Scientist: An asparagine sits beside a patch of leucine and isoleucine side chains on our target, a bacterial four-helix bundle copper-binding protein.

The target sequence is: MIQTKFQSCIEACLDCVAICNQCAIACLNEKEVAHLKKCIQLNLECVAICQAAANILSLDGKFSKDICKLCMEICNACAEECEKHVAMGMEHCRECAEACRKCAQACEEMMAA

The starting design, a 75-residue minibinder, is: QSIFEQLVDQVRGLLERTGRLARRLGDRDAQAAVRRLARRRDRARQVDTAANRRALNSIFQGAQRVLARLLEQLP

In silico complex, binder last:
């Protein structure tokens, strides 16, 4: 049985996967895609790590805290990059940054448990 | 719209935009890869089965790998 405390972190990671995928697709639709290179790269990295974290947490794996630490770091880096583009009116970047910050917080709480 | 159709739409959106970037960069291998993924998507979307959902997810991940390579070519 998956423990209840893991479930909230798993859900935050899966939400982040969905939103970062949406953000990457939206960024590709912007006129100046080269200015969003790092944002898109971090969106893809965030998707990869959050999916892995959700899987390992679902299995109550030995490395659950280790993956959460890396996921937290990548999600914070992604949020920081996305926040640079919010002032330009890129709503998808704001939404992505918020989801990444929420996921990083959930991973931090999982590490402290 | 069903969860299956949402997945199909996500795959279509990513492939279209990745293909556009590949054309802008003149990357013919990436253009061919996108076309192959699109043909696989067309086959996988015909009916909602577990096998086709797995295929669509695999196609999406393949598109992400093409995109990652194309991003390396941006200044």
């Amino acid at each position: 049985m998956i423990q209840t405390k893991f479930q909230s972190c798993i859900e935050a990671c899966l939400d982040c996967v969905a939103i970062c995928n949406q953000c990457a697709i939206a960024c590709l639709n912007e006129k100046e895609v080269a200015h969003l290179k790092k944002c898109i790269q971090l969106n893809l990295e965030c998707v990869a790590i959050c999916q892995a974290a959700a899987n390992i947490l679902s299995l109550d794996g030995k490395f659950s805290k280790d993956i959460c630490k890396l996921c937290m770091e990548i999600c914070n880096a992604c949020a920081e990059e996305c926040e640079k583009h919010v002032a330009m009116g890129m709503e998808h970047c704001r939404e992505c940054a918020e989801a990444c910050r929420k996921c990083a917080q959930a991973c931090e709480e999982m590490m402290a448990a | 719209q069903s969860i299956f159709e949402q997945l199909v739409d996500q795959v279509r959106g990513l492939l279209e935009r990745t293909g556009r970037l590949a054309r802008r960069l003149g990357d013919r291998d990436a253009q061919a890869a996108v076309r192959r993924l699109a043909r696989r998507r067309d086959r996988a979307r015909q009916v909602d089965t577990a096998a086709n959902r797995r295929a669509l997810n695999s196609i999406f991940q393949g598109a992400q790998r093409v995109l990652a390579r194309l991003l390396e070519q941006l200044p």

How do they meet?

Colleague: The structures and binding effects I describe are computed predictions, with no laboratory measurement behind them. That asparagine is target N21. On binder helix 1, L14 and R17 rest against target I25, R17 also reaches L28, and R20 hydrogen-bonds to N29. On helix 3, F60, Q64, L67 and L71 run from target N21 across L44 to K37. The binder's tail, L74 and P75, lies over target A34.

Scientist: Is binding lost with R17→E and F60→Y together?

Colleague: Yes, predicted binding declines. Binder E17 keeps target L28 but trades I25 for N29. Y60 hydrogen-bonds to target N21 where the phenylalanine lay against N21 and I25, and binder Q64 loses its own bond to N21. Uncovering the hydrophobic I25 may be the cost, though neither edit can be blamed alone. The starting design remains the parent sequence.

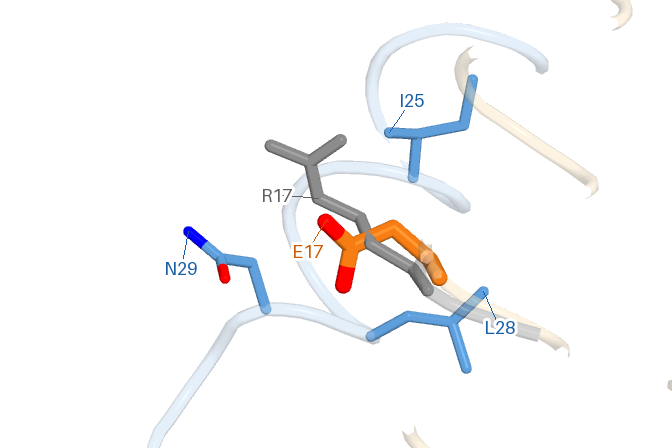
R17→E, with the old side chain in gray, the new one in orange, and target I25, L28 and N29 in blue. In every panel, a dashed line is a polar contact in that particular model; only those that persist from model to model count as bonds in the text.

Scientist: Is the mutant with F60→R and Q64→H better, worse or the same as the parent sequence?

Colleague: Better, by prediction, and both edits carry forward. Binder H64 keeps the glutamine's hydrogen bond to target N21 and its contact with L44, and adds V47. R60 only grazes target V17, N21 and Q51, giving up the phenylalanine's packing. Elsewhere, binder Q10 gains a bond to the backbone of target A18, while R17 slips off target I25 and L74 stops packing against K37. The histidine's wider reach may help, but the edits aren't tested separately.

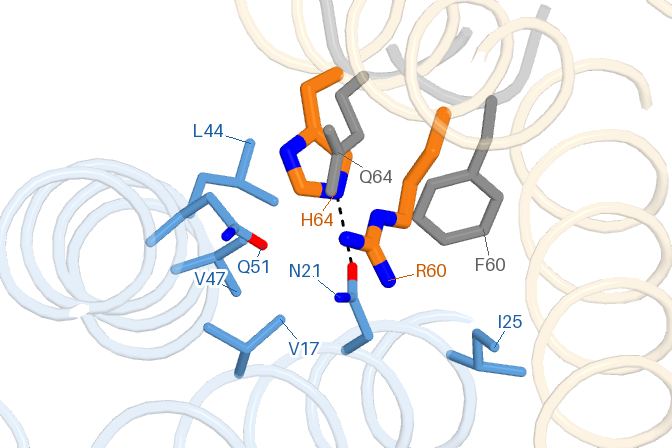
Q64→H and F60→R, with target V17, N21, I25, L44, V47 and Q51.

Scientist: Which better describes the L14→Q mutant, a stronger binder or a weaker one?

Colleague: A weaker one in the predictions, so leucine stays. Glutamine still touches target I25, but binder Q10 loses its bond to target A18, and H64 loses V47. A polar amide is probably a poorer partner than leucine for the hydrocarbon side chain of I25.

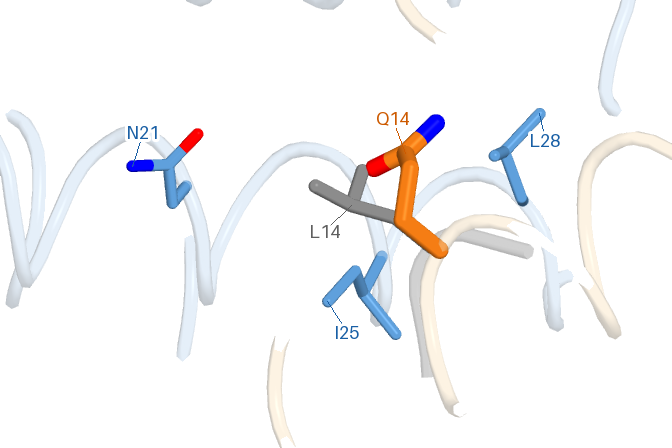
L14→Q beside target N21, I25 and L28.

Scientist: If the P75→L mutant were built, would it beat the parent sequence?

Colleague: Probably not; it's predicted to fall far short. The proline ends the binder and sits against target A34. With leucine, no reliable bound arrangement emerges, so there are no new contacts to explain the drop. Proline's rigid ring may help set the tail's shape, and it is retained.

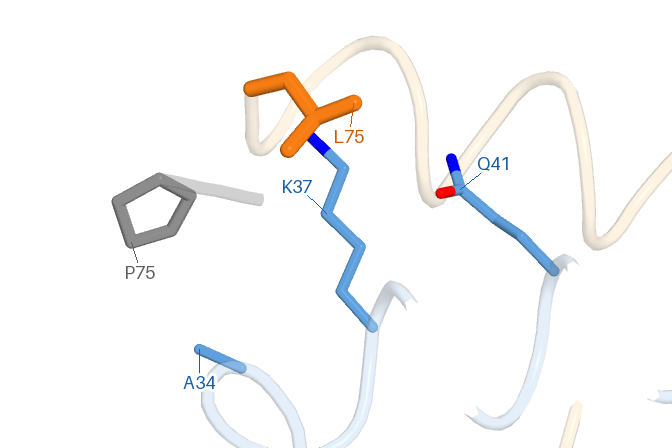
P75→L laid onto the parent sequence's pose, with target A34, K37 and Q41.

Scientist: Is binding lost with Q10→Y and A68→L?

Colleague: Yes, modelled binding falls sharply, and neither edit is kept. Binder Y10 exchanges the backbone bond to target A18 for a bond to N21 and packing against N21 and I25. L68 presses on target Q41 and L44, where alanine only skimmed L44. However, binder H64 loses its N21 bond and V47 contact, and L71 loses Q41. The larger side chains may be displacing well-seated neighbours.

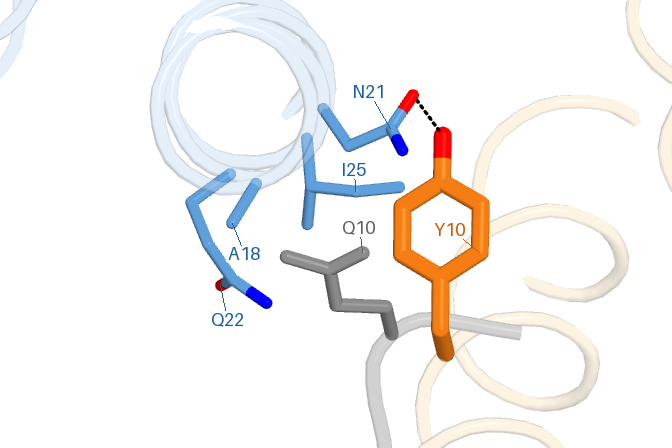
Q10→Y with target A18, N21, Q22 and I25.

Scientist: Is the L14→Y mutant better, worse or the same for binding?

Colleague: Better, as computed, and it becomes the parent sequence. Leucine reached only target I25, whereas tyrosine spreads across N21, A24, I25 and L44 and hydrogen-bonds to N21. Binder L74 also settles back against target K37, although Q10 loses its A18 bond and H64 loses V47. The broad, flat ring seems to repay those losses by bridging neighbouring target helices.

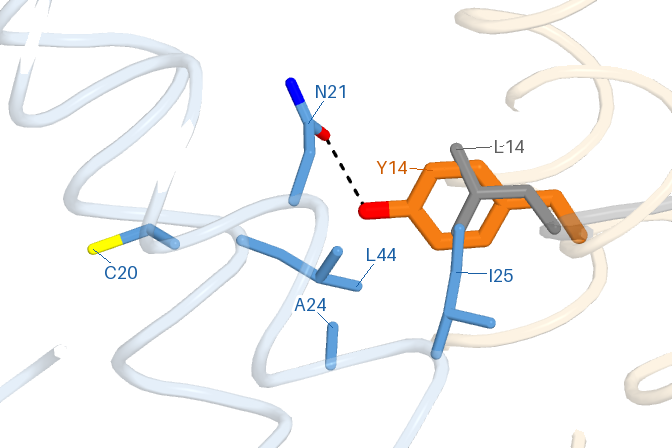
L14→Y among target C20, N21, A24, I25 and L44.

Scientist: Does Q10→I make a stronger binder or a weaker one?

Colleague: Neither; it's predicted to bind equivalently. In this parent sequence Q10 simply leans on target N21. Isoleucine does that and adds I25, while binder H64 regains target V47. The added contacts bring no evident benefit, so Q10 stays.

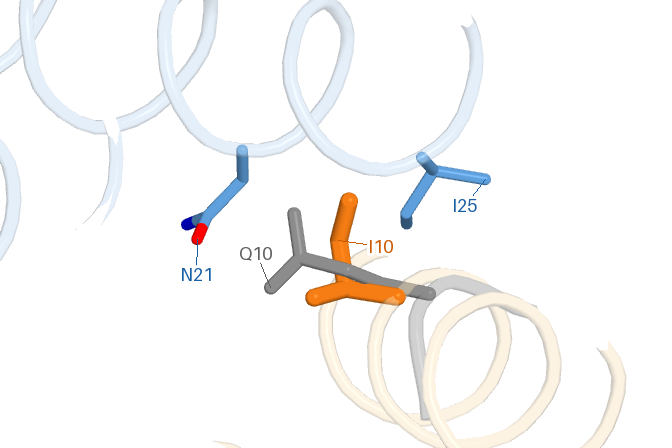
Q10→I next to target N21 and I25.

Scientist: Would a mutant with L71→I and L74→I beat the parent sequence?

Colleague: Probably not; it's expected to fall short, so both leucines remain. Binder I71 still meets target I40 and Q41 but loses the backbone hydrogen bond to K37. I74 keeps target A34 and K37, including its backbone bond, but lets go of V33. Binder P75 also leaves target A34, though L67 picks up I40. Isoleucine branches closer to the backbone than leucine, which may change how this end of the binder sits.

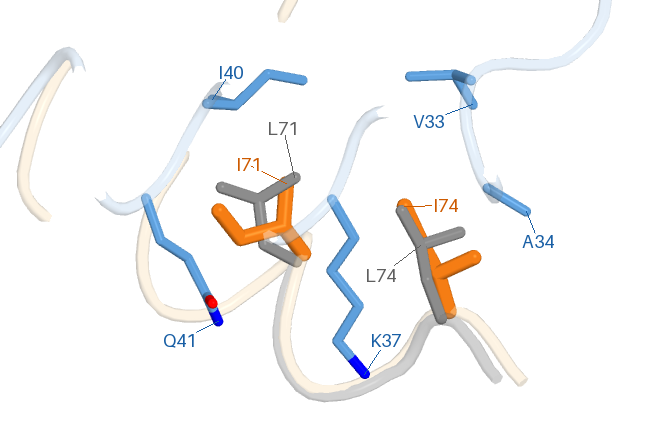
L74→I and L71→I, with target V33, A34, K37, I40 and Q41.

Scientist: Is binding lost with R17→Y?

Colleague: Yes, it's predicted to decline, and the edit is dropped. Here binder R17 lies along target I25, L28 and N29 and hydrogen-bonds to the backbone of I25. Tyrosine touches the same residues without that bond. The missing bond could matter, or a stiff, bulky ring could simply fit this spot poorly.

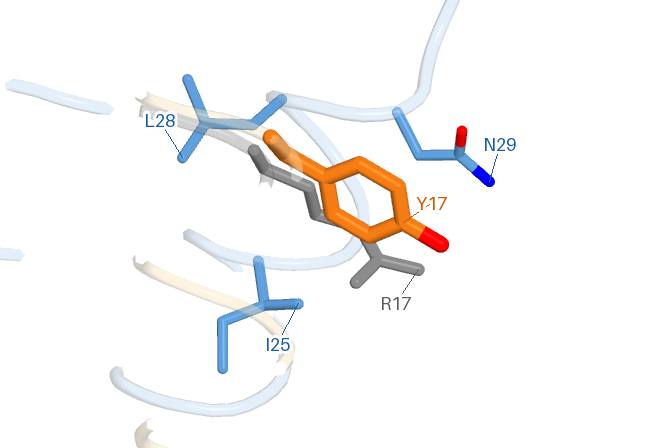
R17→Y alongside target I25, L28 and N29.

Scientist: With Y14→W and L71→N together, is binding better, worse or the same?

Colleague: Far worse by prediction, with no trustworthy placement on the target, so neither edit is kept. In the parent sequence, Y14 covers the patch around target A24 and I25, and L71 rests on target I40 and Q41. Tryptophan may be too large, or asparagine too short and polar, but this mutant can't distinguish those explanations.

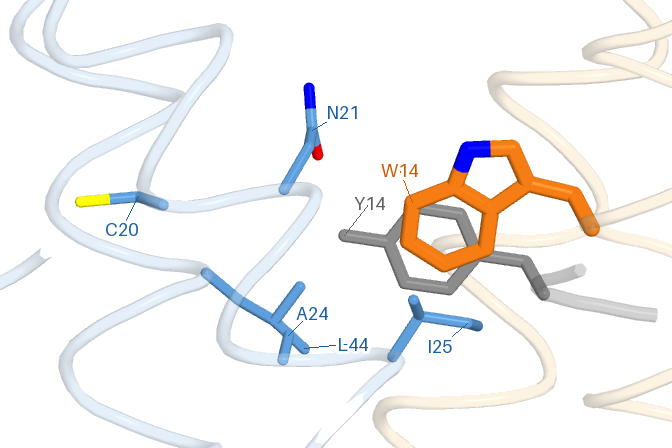
Y14→W with target C20, N21, A24, I25 and L44.

Scientist: Which describes L71→F, stronger than the parent sequence or weaker?

Colleague: Much weaker, as modelled, so L71 stays. Phenylalanine keeps leucine's contacts and adds packing against target L28 and K37, and binder Y14 also reaches L28. But binder L67 comes off target L44, and L74 loses both V33 and its backbone bond to K37. The ring seems to act as a wedge, gaining contact at its neighbours' expense.

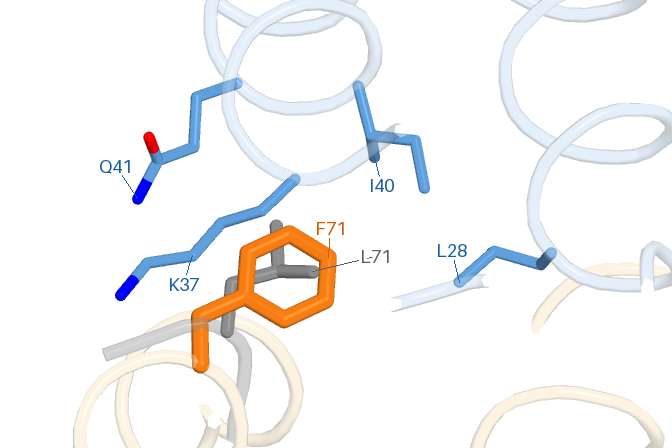
L71→F among target L28, K37, I40 and Q41.

Scientist: Assuming the R24→D mutant were built, would it beat the parent sequence?

Colleague: Probably not; they're predicted to be even, and R24 is retained. The arginine only brushes target K31 and V33, and aspartate makes no lasting contact. Binder R20 also loses its bond to target N29. Since that loss and a charge reversal are both tolerated, this edge probably contributes little.

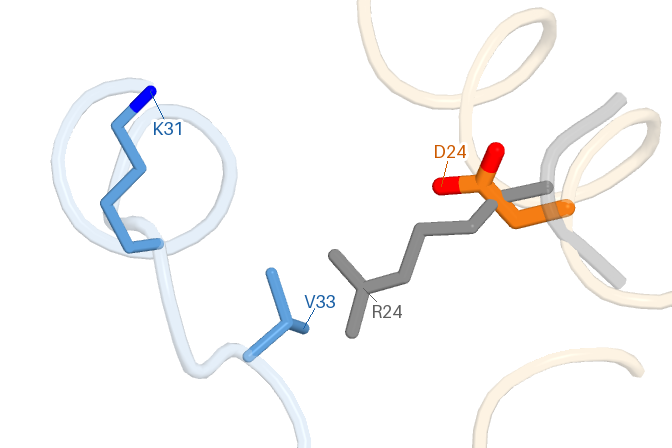
R24→D with target K31 and V33.

Scientist: Is binding lost with Q10→M and Y14→Q?

Colleague: Yes, predicted binding drops steeply, and the parent sequence stands. Binder M10 touches target N21 just as glutamine did. Q14 keeps a hydrogen bond to target N21 and contact with I25, but loses the ring's packing against N21, A24 and L44. The contacts point toward position 14, where glutamine also fares worse than leucine, though methionine may share the blame.

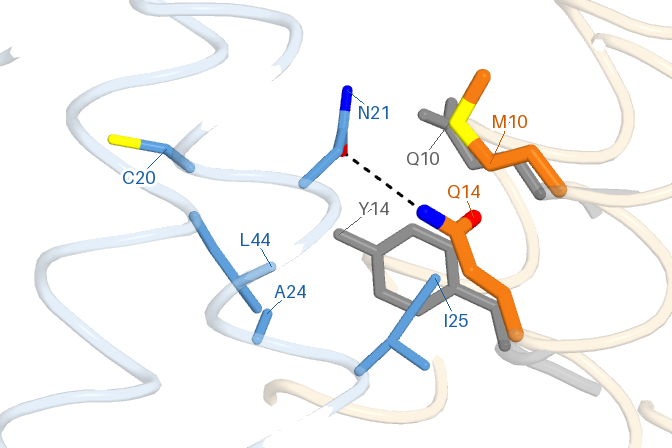
Y14→Q and Q10→M, with target C20, N21, A24, I25 and L44.

Scientist: Is Y14→H better, worse or the same as the parent sequence?

Colleague: Worse, in the predictions, so tyrosine stays. Histidine hydrogen-bonds to both the side chain and backbone of target N21 and still lies against N21 and I25, while binder L67 gains target I40. Yet the smaller, more polar ring misses target A24 and L44. Extra hydrogen bonding apparently can't replace that hydrophobic coverage.

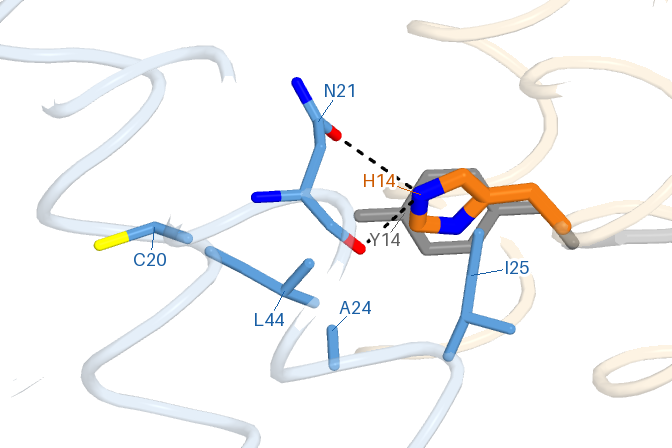
Y14→H beside target C20, N21, A24, I25 and L44.

Scientist: Is the R17→G mutant a stronger binder or a weaker one?

Colleague: A stronger binder, by prediction, and the new parent sequence. Glycine gives up arginine's backbone bond to target I25 and its packing along I25, L28 and N29, leaving only a faint touch on L28. Binder L67 gains target I40, but weaker mutants show that too, so the contacts don't explain the gain. Perhaps removing the side chain lets the helices settle more comfortably, which would also fit tyrosine's poor showing here.

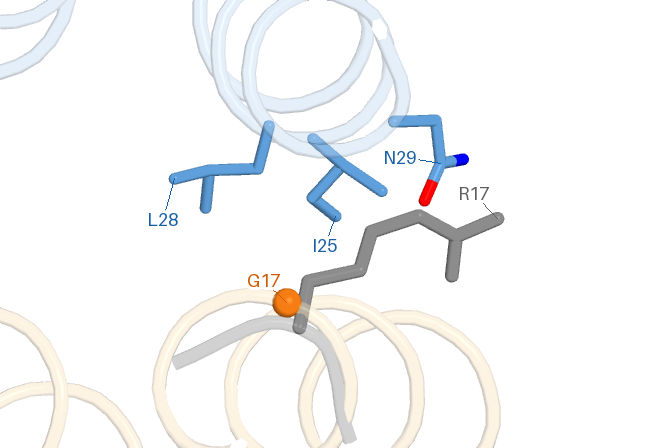
R17→G with target I25, L28 and N29.

Scientist: If L67→F were built, would it beat this parent sequence?

Colleague: Probably not; it's computed to fall well short, and leucine is kept. Both side chains touch target L28, I40 and L44. With the ring, however, binder L71 loses target Q41, binder E72 loses a hydrogen bond to that same glutamine, and L74 no longer packs against target K37. As at position 71, added bulk seems to pry the end of helix 3 away.

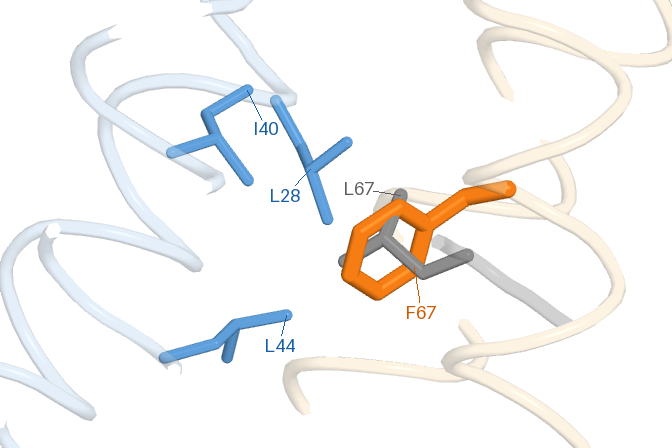
L67→F against target L28, I40 and L44.

Scientist: Is binding lost with Y14→F?

Colleague: No, predicted binding is preserved, and the parent sequence keeps Y14. Phenylalanine lacks the hydroxyl and loses the bond to target N21, but covers the same N21, A24, I25 and L44. That suggests the ring matters most. There may also be some compensation, because binder H64 now bonds to target N21 and Q10 reaches I25.

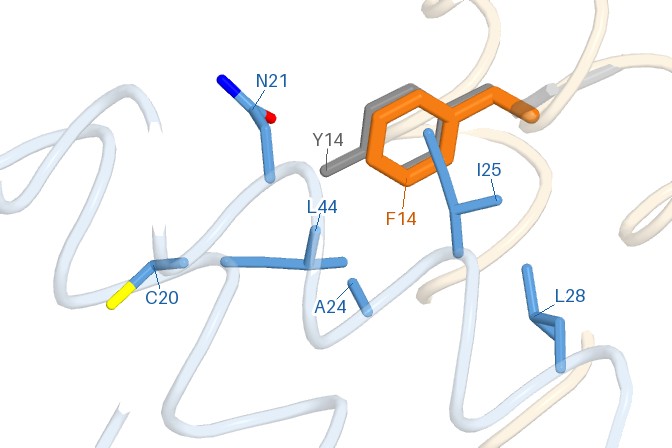
Y14→F with target C20, N21, A24, I25, L28 and L44.

Scientist: Which design ranks best overall?

Colleague: The one carrying L14→Y, R17→G, F60→R and Q64→H. It is predicted to bind far better than the start, and its interface is modelled with confidence.

Its sequence is: QSIFEQLVDQVRGYLEGTGRLARRLGDRDAQAAVRRLARRRDRARQVDTAANRRALNSIRQGAHRVLARLLEQLP

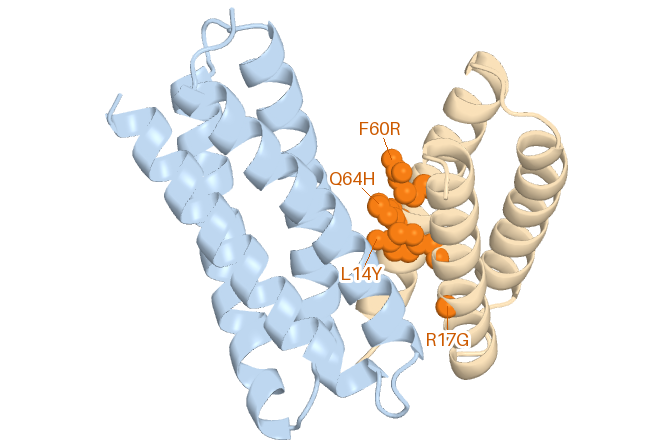
The whole final complex, with the target in pale blue, the binder in pale orange, and side chains that differ from the start as orange spheres.

Scientist: So what does this target want from a binder?

Colleague: The predictions favor a six-membered aromatic ring at binder position 14, tyrosine or phenylalanine, spanning target N21, A24, I25 and L44. They favor leucines at binder 67 and 71, which together cover target L28, I40, Q41 and L44. In the tail, they favor keeping L74 and P75 over the stretch from target V33 to K37, with backbone hydrogen bonds from binder L71 and L74 to K37.

Glycine does best among the residues tried at binder 17. R60 and H64 are favored as a pair, with the histidine resting on target L44. Binder E72 and R20 add hydrogen bonds to target Q41 and N29, although the latter looks dispensable, and binder positions 10 and 24 tolerate at least some change.

The predictions argue against phenylalanine at binder 67 or 71, glutamine or histidine at 14, tyrosine at 17, and leucine in place of the terminal proline. On this surface, a side chain's new contacts need to be weighed against whatever it costs its neighbours, especially along helix 3 and the tail.